# Side-chain preferences of an antibody Fv against a bacterial DNA methyltransferase

The surface covered by this antibody Fv is a patch of helices and adjoining loops on methylated-DNA–protein-cysteine methyltransferase from Gammaproteobacteria.

Target sequence: MSNSSQHKEAIYLALMTIPAGKVVTYGELARLAGLPGAARLAGTLMAGLSENTALPWHRVINAQGRISLPENSPARNMQQTRLEAEGVIFERGKINLRIYSYNAEPTRSNTHKK

Starting design: VH: QVQLQESGPGLVKPSETLSLTCTVSGFSVNNGLWHWVRQAPGKGLEWLGVILGDLVSNHNTPFTSRLTISVDTSKNQFSLKLSSVTAADTAVYYCAREDYSRLDHWGQGTLVTVSS VL: EIVLTQSPDFQSVTPKEKVTITCRASQSVDSNLHWYQQKPDQSPKLLIKHASTLVSGIPSRFSGSGSGTDFTLTINSLEAEDAATYYCQQKYSGKSTFGQGTKLEIK

The predicted pose of the binder on its target:
């Protein structure tokens, strides 16, 4: 398996861990996958997913707490609708990351966080 | 209307590999999150693992070295292989579909007995 | 691993009574907690999704509440057909677990 294929699988596995009602930034997803600094790869992989995928790509947003997709695009509207159905609140297009960010350690369970 | 049906041998010898298939109808196997769950006689439900289409899988930690979950797109099926079985692996095995973290569709289950 | 602990393990109940079953998670799962009913020789059936949302077609006598670590399933006027084993389930951080189950038996 090539390094590129291993990185892709790691990012997909990390994405599967994000629970409903929580979000991560592209950089946070890359760190959760064990690939700090690979935010651009995470973004490329999210953009390449089928819209019918069961992977929760909609839970990935930019570092400003906003959806990165182009304004007025159907995919932007779909992402916002899915997050709202999960209980995420947008205020003027922005998500409060202090409330909604998923902060799992790659090597630790949530029961051991301090 | 999504439907799932488990199939495979009901008897497996110790140390061999338990192999089961779940046939999916009414939904494409490549677009779903598919689970295996088992239940030993008189015991509770035990989650084994999940696969997302043919892309990636995640397993219950004790089974990581013995469990493989795979997809056959052409037959719209997903499968379980559990290697090196013992009597402790005797159980009813269920396949299930996940929707938003919950298991909303289940197969009827199939009993697998591990015995000489 | 997130451990789900149900209480009680077993309860013998009279029809028309209110029944309360609890599920405690070893760490927060927010509202990602679901309840299932399993009758003898049947597959589990989803009753309550996301802690408190009743699944379409499930009788309104069933309800769920809670968030974080403490969750409750309530049956407000038990019927004979509700004799079954009940499980809570979570999938937080990509892995799932079930509670050990609560068996309800009718007197």
């Amino acid at each position: 398996m090539s390094n590129s294929s291993q990185h892709k699988e790691a990012i997909y596995l990390a994405l599967m861990t994000i629970p409903a009602g929580k979000v991560v930034t592209y950089g946070e997803l890359a760190r959760l996958a064990g690939l700090p600094g690979a935010a651009r790869l995470a973004g490329t992989l999210m953009a390449g997913l089928s819209e019918n995928t069961a992977l929760p790509w909609h839970r990935v947003i930019n570092a400003q707490g906003r959806i990165s997709l182009p304004e007025n695009s159907p995919a932007r509207n779909m992402q916002q609708t899915r997050l709202e159905a999960e209980g995420v609140i947008f205020e003027r297009g922005k998500i409060n990351l202090r409330i909604y960010s998923y902060n799992a350690e790659p090597t630790r369970s949530n029961t051991h966080k301090k | 209307q999504v439907q799932l049906q488990e199939s495979g041998p009901g008897l497996v010898k110790p140390s061999e590999t338990l192999s089961l298939t779940c046939t999916v109808s009414g939904f494409s196997v490549n677009n779903g999150l598919w689970h295996w769950v088992r239940q030993a006689p008189g015991k509770g439900l035990e989650w084994l693992g999940v696969i997302l289409g043919d892309l990636v899988s995640n397993h219950n930690t004790p089974f990581t070295s013995r469990l493989t979950i795979s997809v056959d797109t052409s037959k719209n099926q997903f499968s379980l292989k559990l290697s090196s079985v013992t009597a402790a692996d005797t159980a009813v095995y269920y396949c299930a579909r996940e929707d938003y973290s919950r298991l909303d569709h289940w197969g009827q289950g199939t009993l697998v007995t591990v015995s000489s | 691993e997130i451990v789900l602990t149900q209480s009680p393990d077993f309860q013998s109940v009279t029809p028309k009574e209110k029944v309360t079953i609890t599920c405690r998670a070893s760490q927060s799962v927010d509202s990602n907690l679901h309840w299932y009913q399993q009758k003898p020789d049947q597959s589990p059936k989803l009753l309550i999704k996301h802690a408190s949302t009743l699944v379409s077609g499930i009788p309104s006598r069933f309800s769920g509440s809670g968030s974080g670590t403490d969750f409750t399933l309530t049956i407000n006027s038990l019927e004979a057909e509700d004799a079954a084993t009940y499980y809570c389930q979570q999938k937080y951080s990509g892995k799932s677990t079930f509670g050990q189950g609560t068996k309800l038996e009718i007197k």

Binder residues carry the prefix H: (heavy chain) or L: (light chain), and target residues carry none. Numbering is sequential along each chain. Neither structures nor outcomes are measured: every effect comes from comparing computer-predicted interfaces.

In the starting design, the heavy chain lies against Tyr12, Leu13 and Met16, the loop from Asn52 to Leu55, and Glu86. The light chain meets Pro19, Ala20 and Tyr102. Each mutant is built from and compared with the current lead, initially this design.

## 1. Position L:92

Lysine in place of L:Tyr92 lowers predicted affinity. This CDR-L3 tyrosine rests against Pro19 and Tyr102, whereas the mutant cannot be placed reliably on the target. A flexible, charged chain probably substitutes poorly for a flat ring against these cyclic side chains.

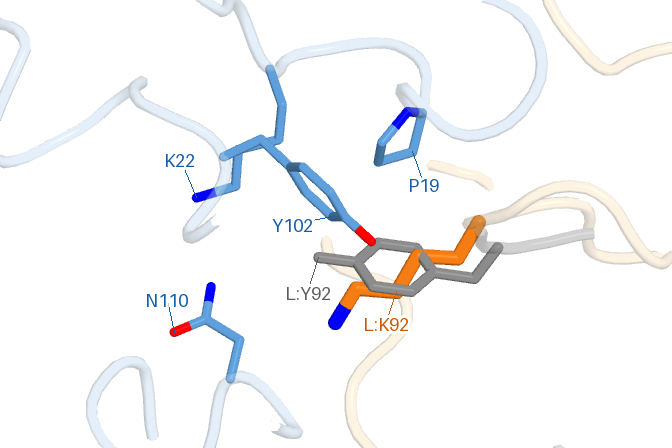
Lysine (orange) in place of L:Tyr92 (gray), with target residues Pro19, Lys22, Tyr102 and Asn110 in blue. Throughout, dashed lines are the polar contacts of just the one model drawn; some don't hold up in repeat predictions, and the text doesn't count them.

## 2. Positions H:31 and L:32

Histidine in place of H:Asn31, with valine in place of L:Asn32, gives a poorer predicted binder. H:Asn31 in CDR-H1 contacts Asn52, and L:Asn32 in CDR-L1 hydrogen-bonds to the Ala20 backbone. A valine side chain cannot make that bond, but the mutant's orientation is uncertain and either mutation could be responsible.

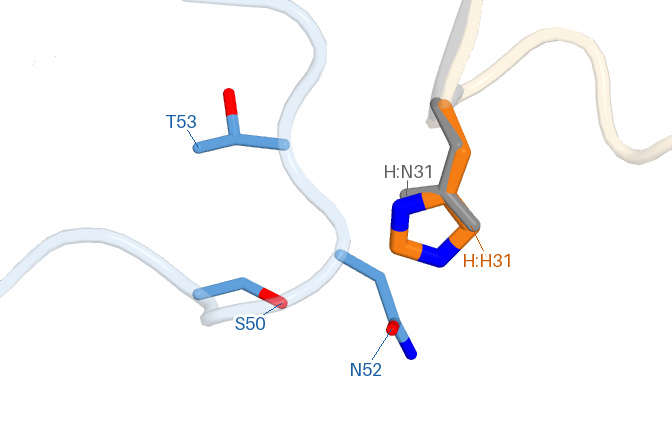
Histidine in place of H:Asn31, overlaid on the lead's pose beside Ser50, Asn52 and Thr53.

## 3. Positions H:33 and H:58

With tryptophan in place of H:Leu33 and tyrosine in place of H:Asn58, predicted affinity is lower. The original residues, in CDR-H1 and CDR-H2, touch Ala54 and Leu13 respectively. One or both rings may be too bulky, although no dependable model of the complex emerges to show this.

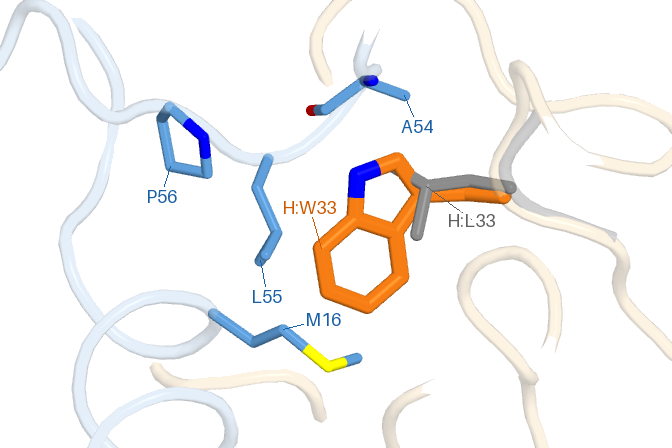
Tryptophan in place of H:Leu33, overlaid on the lead's pose beside Met16, Ala54, Leu55 and Pro56.

## 4. Position L:92

Asparagine in place of L:Tyr92 makes a poorer predicted binder. Its binding mode is unresolved, but a short amide is unlikely to cover Pro19 and Tyr102 as the ring does. Since asparagine is neutral, the missing ring is a more plausible common cause than lysine's charge.

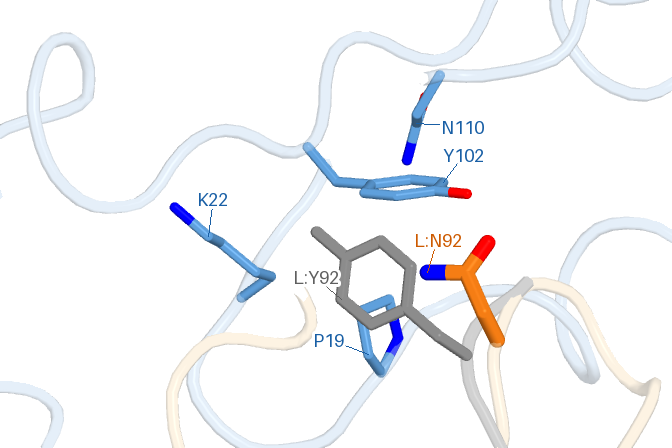
Asparagine in place of L:Tyr92, overlaid on the lead's pose beside Pro19 and Tyr102.

## 5. Position H:33

Predicted affinity falls with isoleucine in place of H:Leu33. Leucine sits against Ala54, while its isomer leaves the complex poorly defined. Hydrophobicity alone seems insufficient here, and branching next to the backbone may spoil the fit.

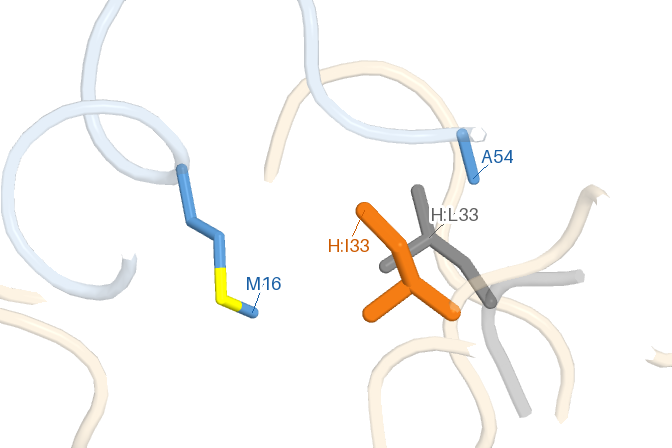
Isoleucine in place of H:Leu33, with Met16 and Ala54.

## 6. Positions H:31 and L:91

Glutamine in place of H:Asn31, combined with leucine in place of L:Lys91, lowers predicted affinity. In the lead, H:Asn31 meets Asn52 and L:Lys91 in CDR-L3 only grazes Met16. Without a trustworthy structure or single mutants, the longer amide and the lost charge cannot be judged separately. The starting design remains the current lead.

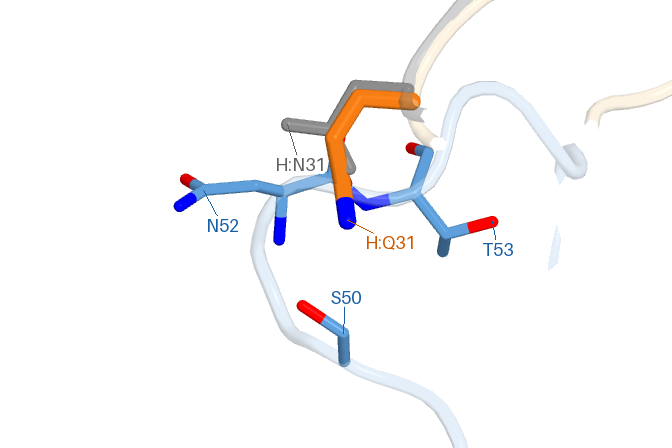
Glutamine in place of H:Asn31, overlaid on the lead's pose beside Ser50, Asn52 and Thr53.

## 7. Positions H:52 and H:55

Tyrosine in place of H:Leu52 and glutamine in place of H:Leu55 produce a far better predicted binder, which becomes the current lead. Both lie in CDR-H2. H:Tyr52 retains the leucine's contact with target Leu55, reaches Tyr12 and hydrogen-bonds to Thr53. H:Gln55 also lies against Tyr12, whereas its predecessor has no stable partner.

Elsewhere, H:Leu33 gains Met16, H:Val56 gains Glu9 and H:Tyr100 gains Arg82, while H:Val56 and H:Asn58 release Leu13. Tyrosine plausibly suits this mixed surface by offering both a ring and a hydroxyl, but the improvement belongs to the pair.

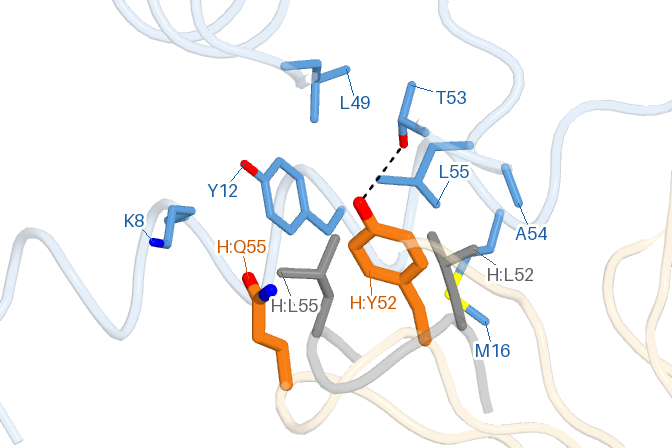
Tyrosine in place of H:Leu52 and glutamine in place of H:Leu55, with target Tyr12, Thr53 and Leu55.

## 8. Position L:94

Threonine in place of L:Gly94 yields a poorer predicted binder. The CDR-L3 glycine only brushes Met16 and Thr17. Threonine settles against Thr17, but H:Tyr100 loses contact with His58. The added side chain may disturb the seating of the Fv, or the loop may need glycine's flexibility.

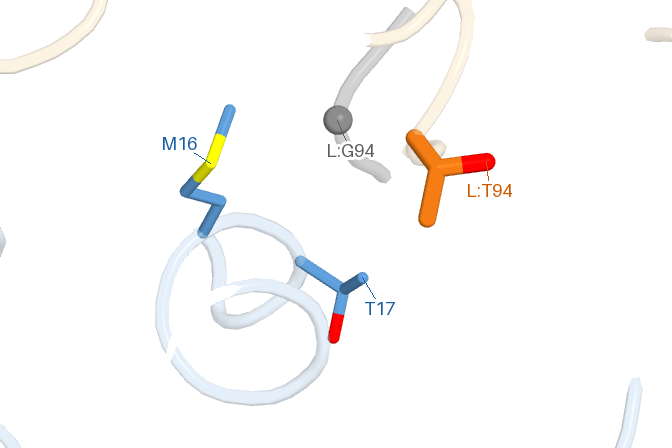
Threonine in place of L:Gly94, with Met16 and Thr17.

## 9. Position L:95

With leucine in place of L:Lys95, predicted affinity is higher, and the mutation is carried forward. Neither residue at this CDR-L3 position engages the target consistently, so the contacts do not explain the gain.

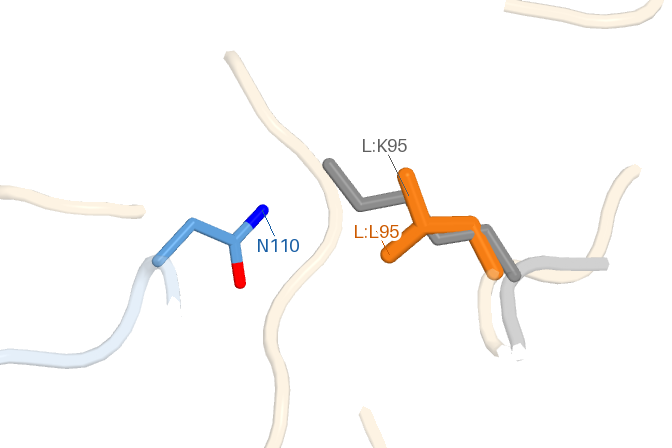
Leucine in place of L:Lys95, with Asn110.

## 10. Positions H:33 and H:52

Aspartate in place of H:Leu33 and arginine in place of H:Tyr52 give a far poorer predicted binder. In the lead, H:Leu33 covers Met16 and Ala54, and H:Tyr52 engages Tyr12, Thr53 and Leu55. The mutant has no well-defined placement. Burying charge against this largely nonpolar patch is probably costly, though each mutation's share is unknown.

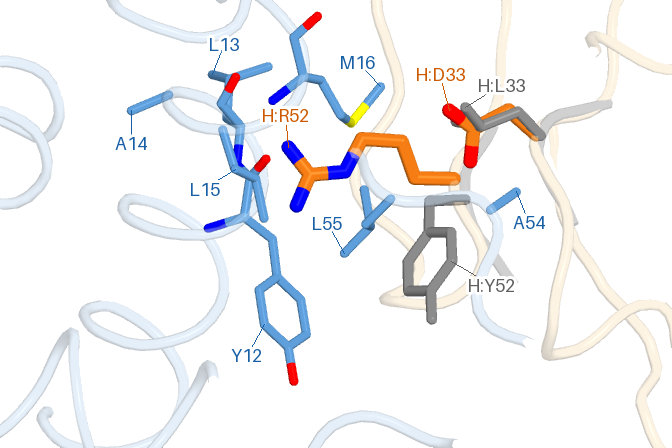
Arginine in place of H:Tyr52 and aspartate in place of H:Leu33, overlaid on the lead's pose beside Tyr12, Met16, Ala54 and Leu55.

## 11. Position L:92

Predicted affinity drops sharply with glutamine in place of L:Tyr92. The ring lies on Pro19 in the current lead, and without it the docking becomes uncertain. Glutamine is longer than asparagine and lacks lysine's charge, which strengthens the inference that the aromatic surface matters.

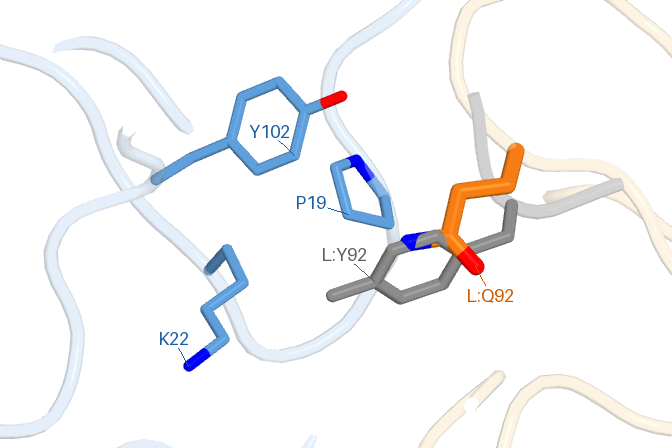
Glutamine in place of L:Tyr92, overlaid on the lead's pose beside Pro19, Lys22 and Tyr102.

## 12. Positions H:56 and L:30

Proline in place of H:Val56, with glutamate in place of L:Asp30, makes a much poorer predicted binder. The valine leans on Glu9 and Tyr12, while the CDR-L1 aspartate scarcely reaches Lys22. Proline could distort CDR-H2, but the mutant's contacts cannot be assigned and glutamate may also contribute.

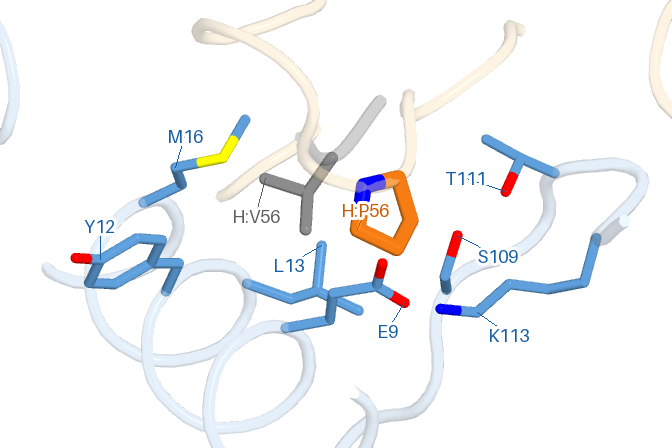
Proline in place of H:Val56, overlaid on the lead's pose beside Glu9, Tyr12, Leu13 and Met16.

## 13. Positions H:31 and H:52

With serine in place of H:Asn31 and leucine in place of H:Tyr52, predicted affinity is far lower. In the lead, H:Asn31 touches Asn52 and shares a backbone-to-backbone hydrogen bond with Ala54. Serine shortens that side chain, and leucine removes the ring and hydroxyl that meet Tyr12 and Thr53. No reliable complex results, yet the starting design docks with H:Leu52, so the reversion may not be the whole explanation.

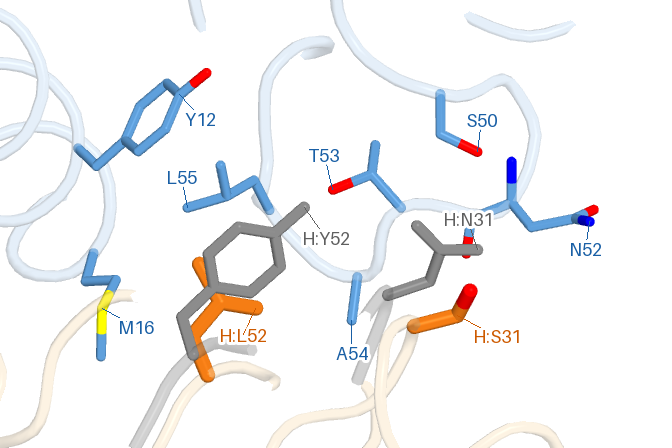
Leucine in place of H:Tyr52 and serine in place of H:Asn31, with Tyr12, Asn52, Thr53, Ala54 and Leu55.

## 14. Position H:59

Tyrosine in place of H:His59 greatly lowers predicted affinity. The CDR-H2 histidine contacts Thr111 and hydrogen-bonds through its backbone to Asn110, near the target's C-terminus. Tyrosine holds no lasting contact and the Fv shifts on the target, perhaps because the larger ring does not fit.

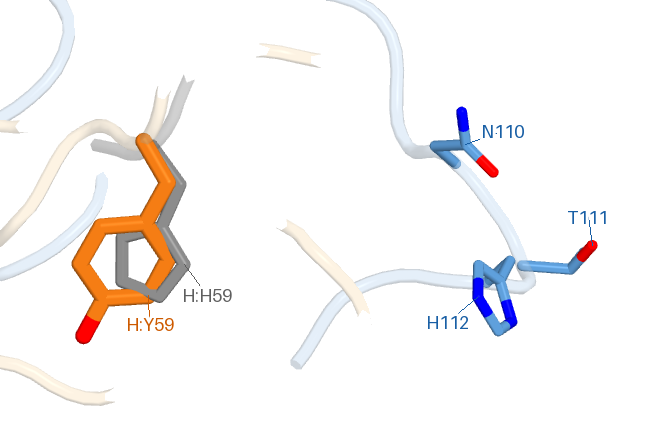
Tyrosine in place of H:His59, with Asn110, Thr111 and His112.

## 15. Position H:101

Aspartate in place of H:Ser101 gives a better predicted binder, which takes over as the current lead. The CDR-H3 serine only skims Arg59, whereas aspartate forms a salt bridge with it and hydrogen-bonds to the Ala20 backbone. Charge complementarity is the likely benefit. New packing also appears between H:Tyr100 and Pro56, L:His50 and Ala20, and framework H:Thr68 and Lys114.

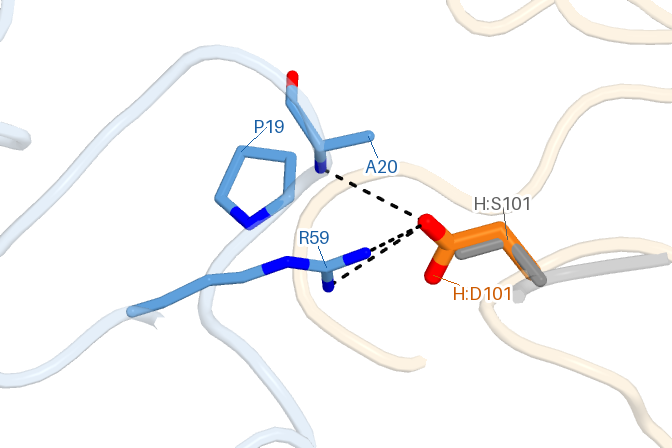
Aspartate in place of H:Ser101, with Pro19, Ala20 and Arg59.

## 16. Position H:59

Glutamine in place of H:His59 leaves predicted affinity essentially unchanged and is not retained. The contacts with Asn110 and Thr111 disappear, as does that between H:Thr68 and Lys114. These interactions therefore seem dispensable, and the tyrosine penalty more likely reflects bulk and the shifted pose.

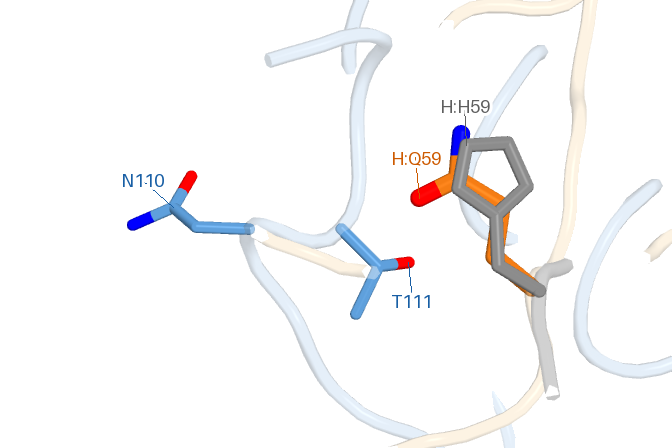
Glutamine in place of H:His59, with Asn110 and Thr111.

## The final design and what the target favors

The best design overall is mutant 15, a far better predicted binder than the start, with a confidently modelled interface. It carries H:Tyr52, H:Gln55, H:Asp101 and L:Leu95.

Final design: VH: QVQLQESGPGLVKPSETLSLTCTVSGFSVNNGLWHWVRQAPGKGLEWLGVIYGDQVSNHNTPFTSRLTISVDTSKNQFSLKLSSVTAADTAVYYCAREDYDRLDHWGQGTLVTVSS VL: EIVLTQSPDFQSVTPKEKVTITCRASQSVDSNLHWYQQKPDQSPKLLIKHASTLVSGIPSRFSGSGSGTDFTLTINSLEAEDAATYYCQQKYSGLSTFGQGTKLEIK

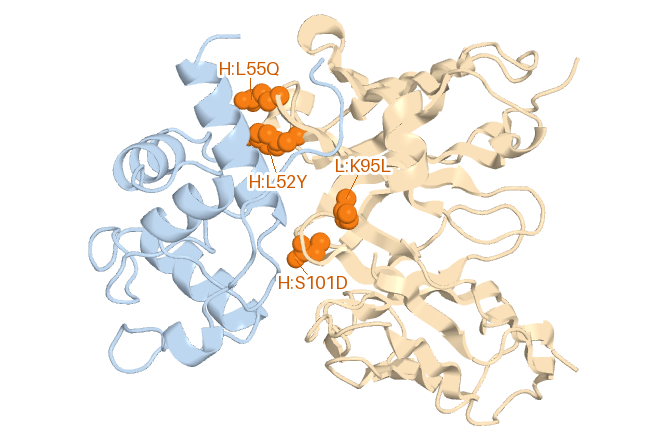
The final complex, with the target in pale blue, the binder in pale orange and side chains that differ from the start as orange spheres.

On the heavy chain, the predictions favor uncharged, closely fitting side chains over Tyr12, Met16 and the loop from Asn52 to Leu55. These are tyrosine at H:52 paired with glutamine at H:55, and leucine rather than isoleucine at H:33. H:Asn31 and H:Val56 flank this patch, although neither is varied alone. In CDR-H3, a carboxylate at H:101 suits Arg59, while the untested H:Tyr100 covers Pro56, His58 and Arg82.

On the light chain, they favor tyrosine at L:92 against Pro19 and Tyr102, glycine over threonine at L:94 and, for unclear reasons, leucine over lysine at L:95. L:Asn32, L:Lys91 and L:Ser93 supply modelled hydrogen bonds to the Ala20 backbone, the Met16 backbone and Tyr102 respectively.

The predictions disfavor polar, nonaromatic residues at L:92 and tyrosine at H:59, where glutamine is tolerated. Paired mutations also argue, less directly, against charge at H:33 and H:52, large rings at H:33 and H:58, and proline at H:56.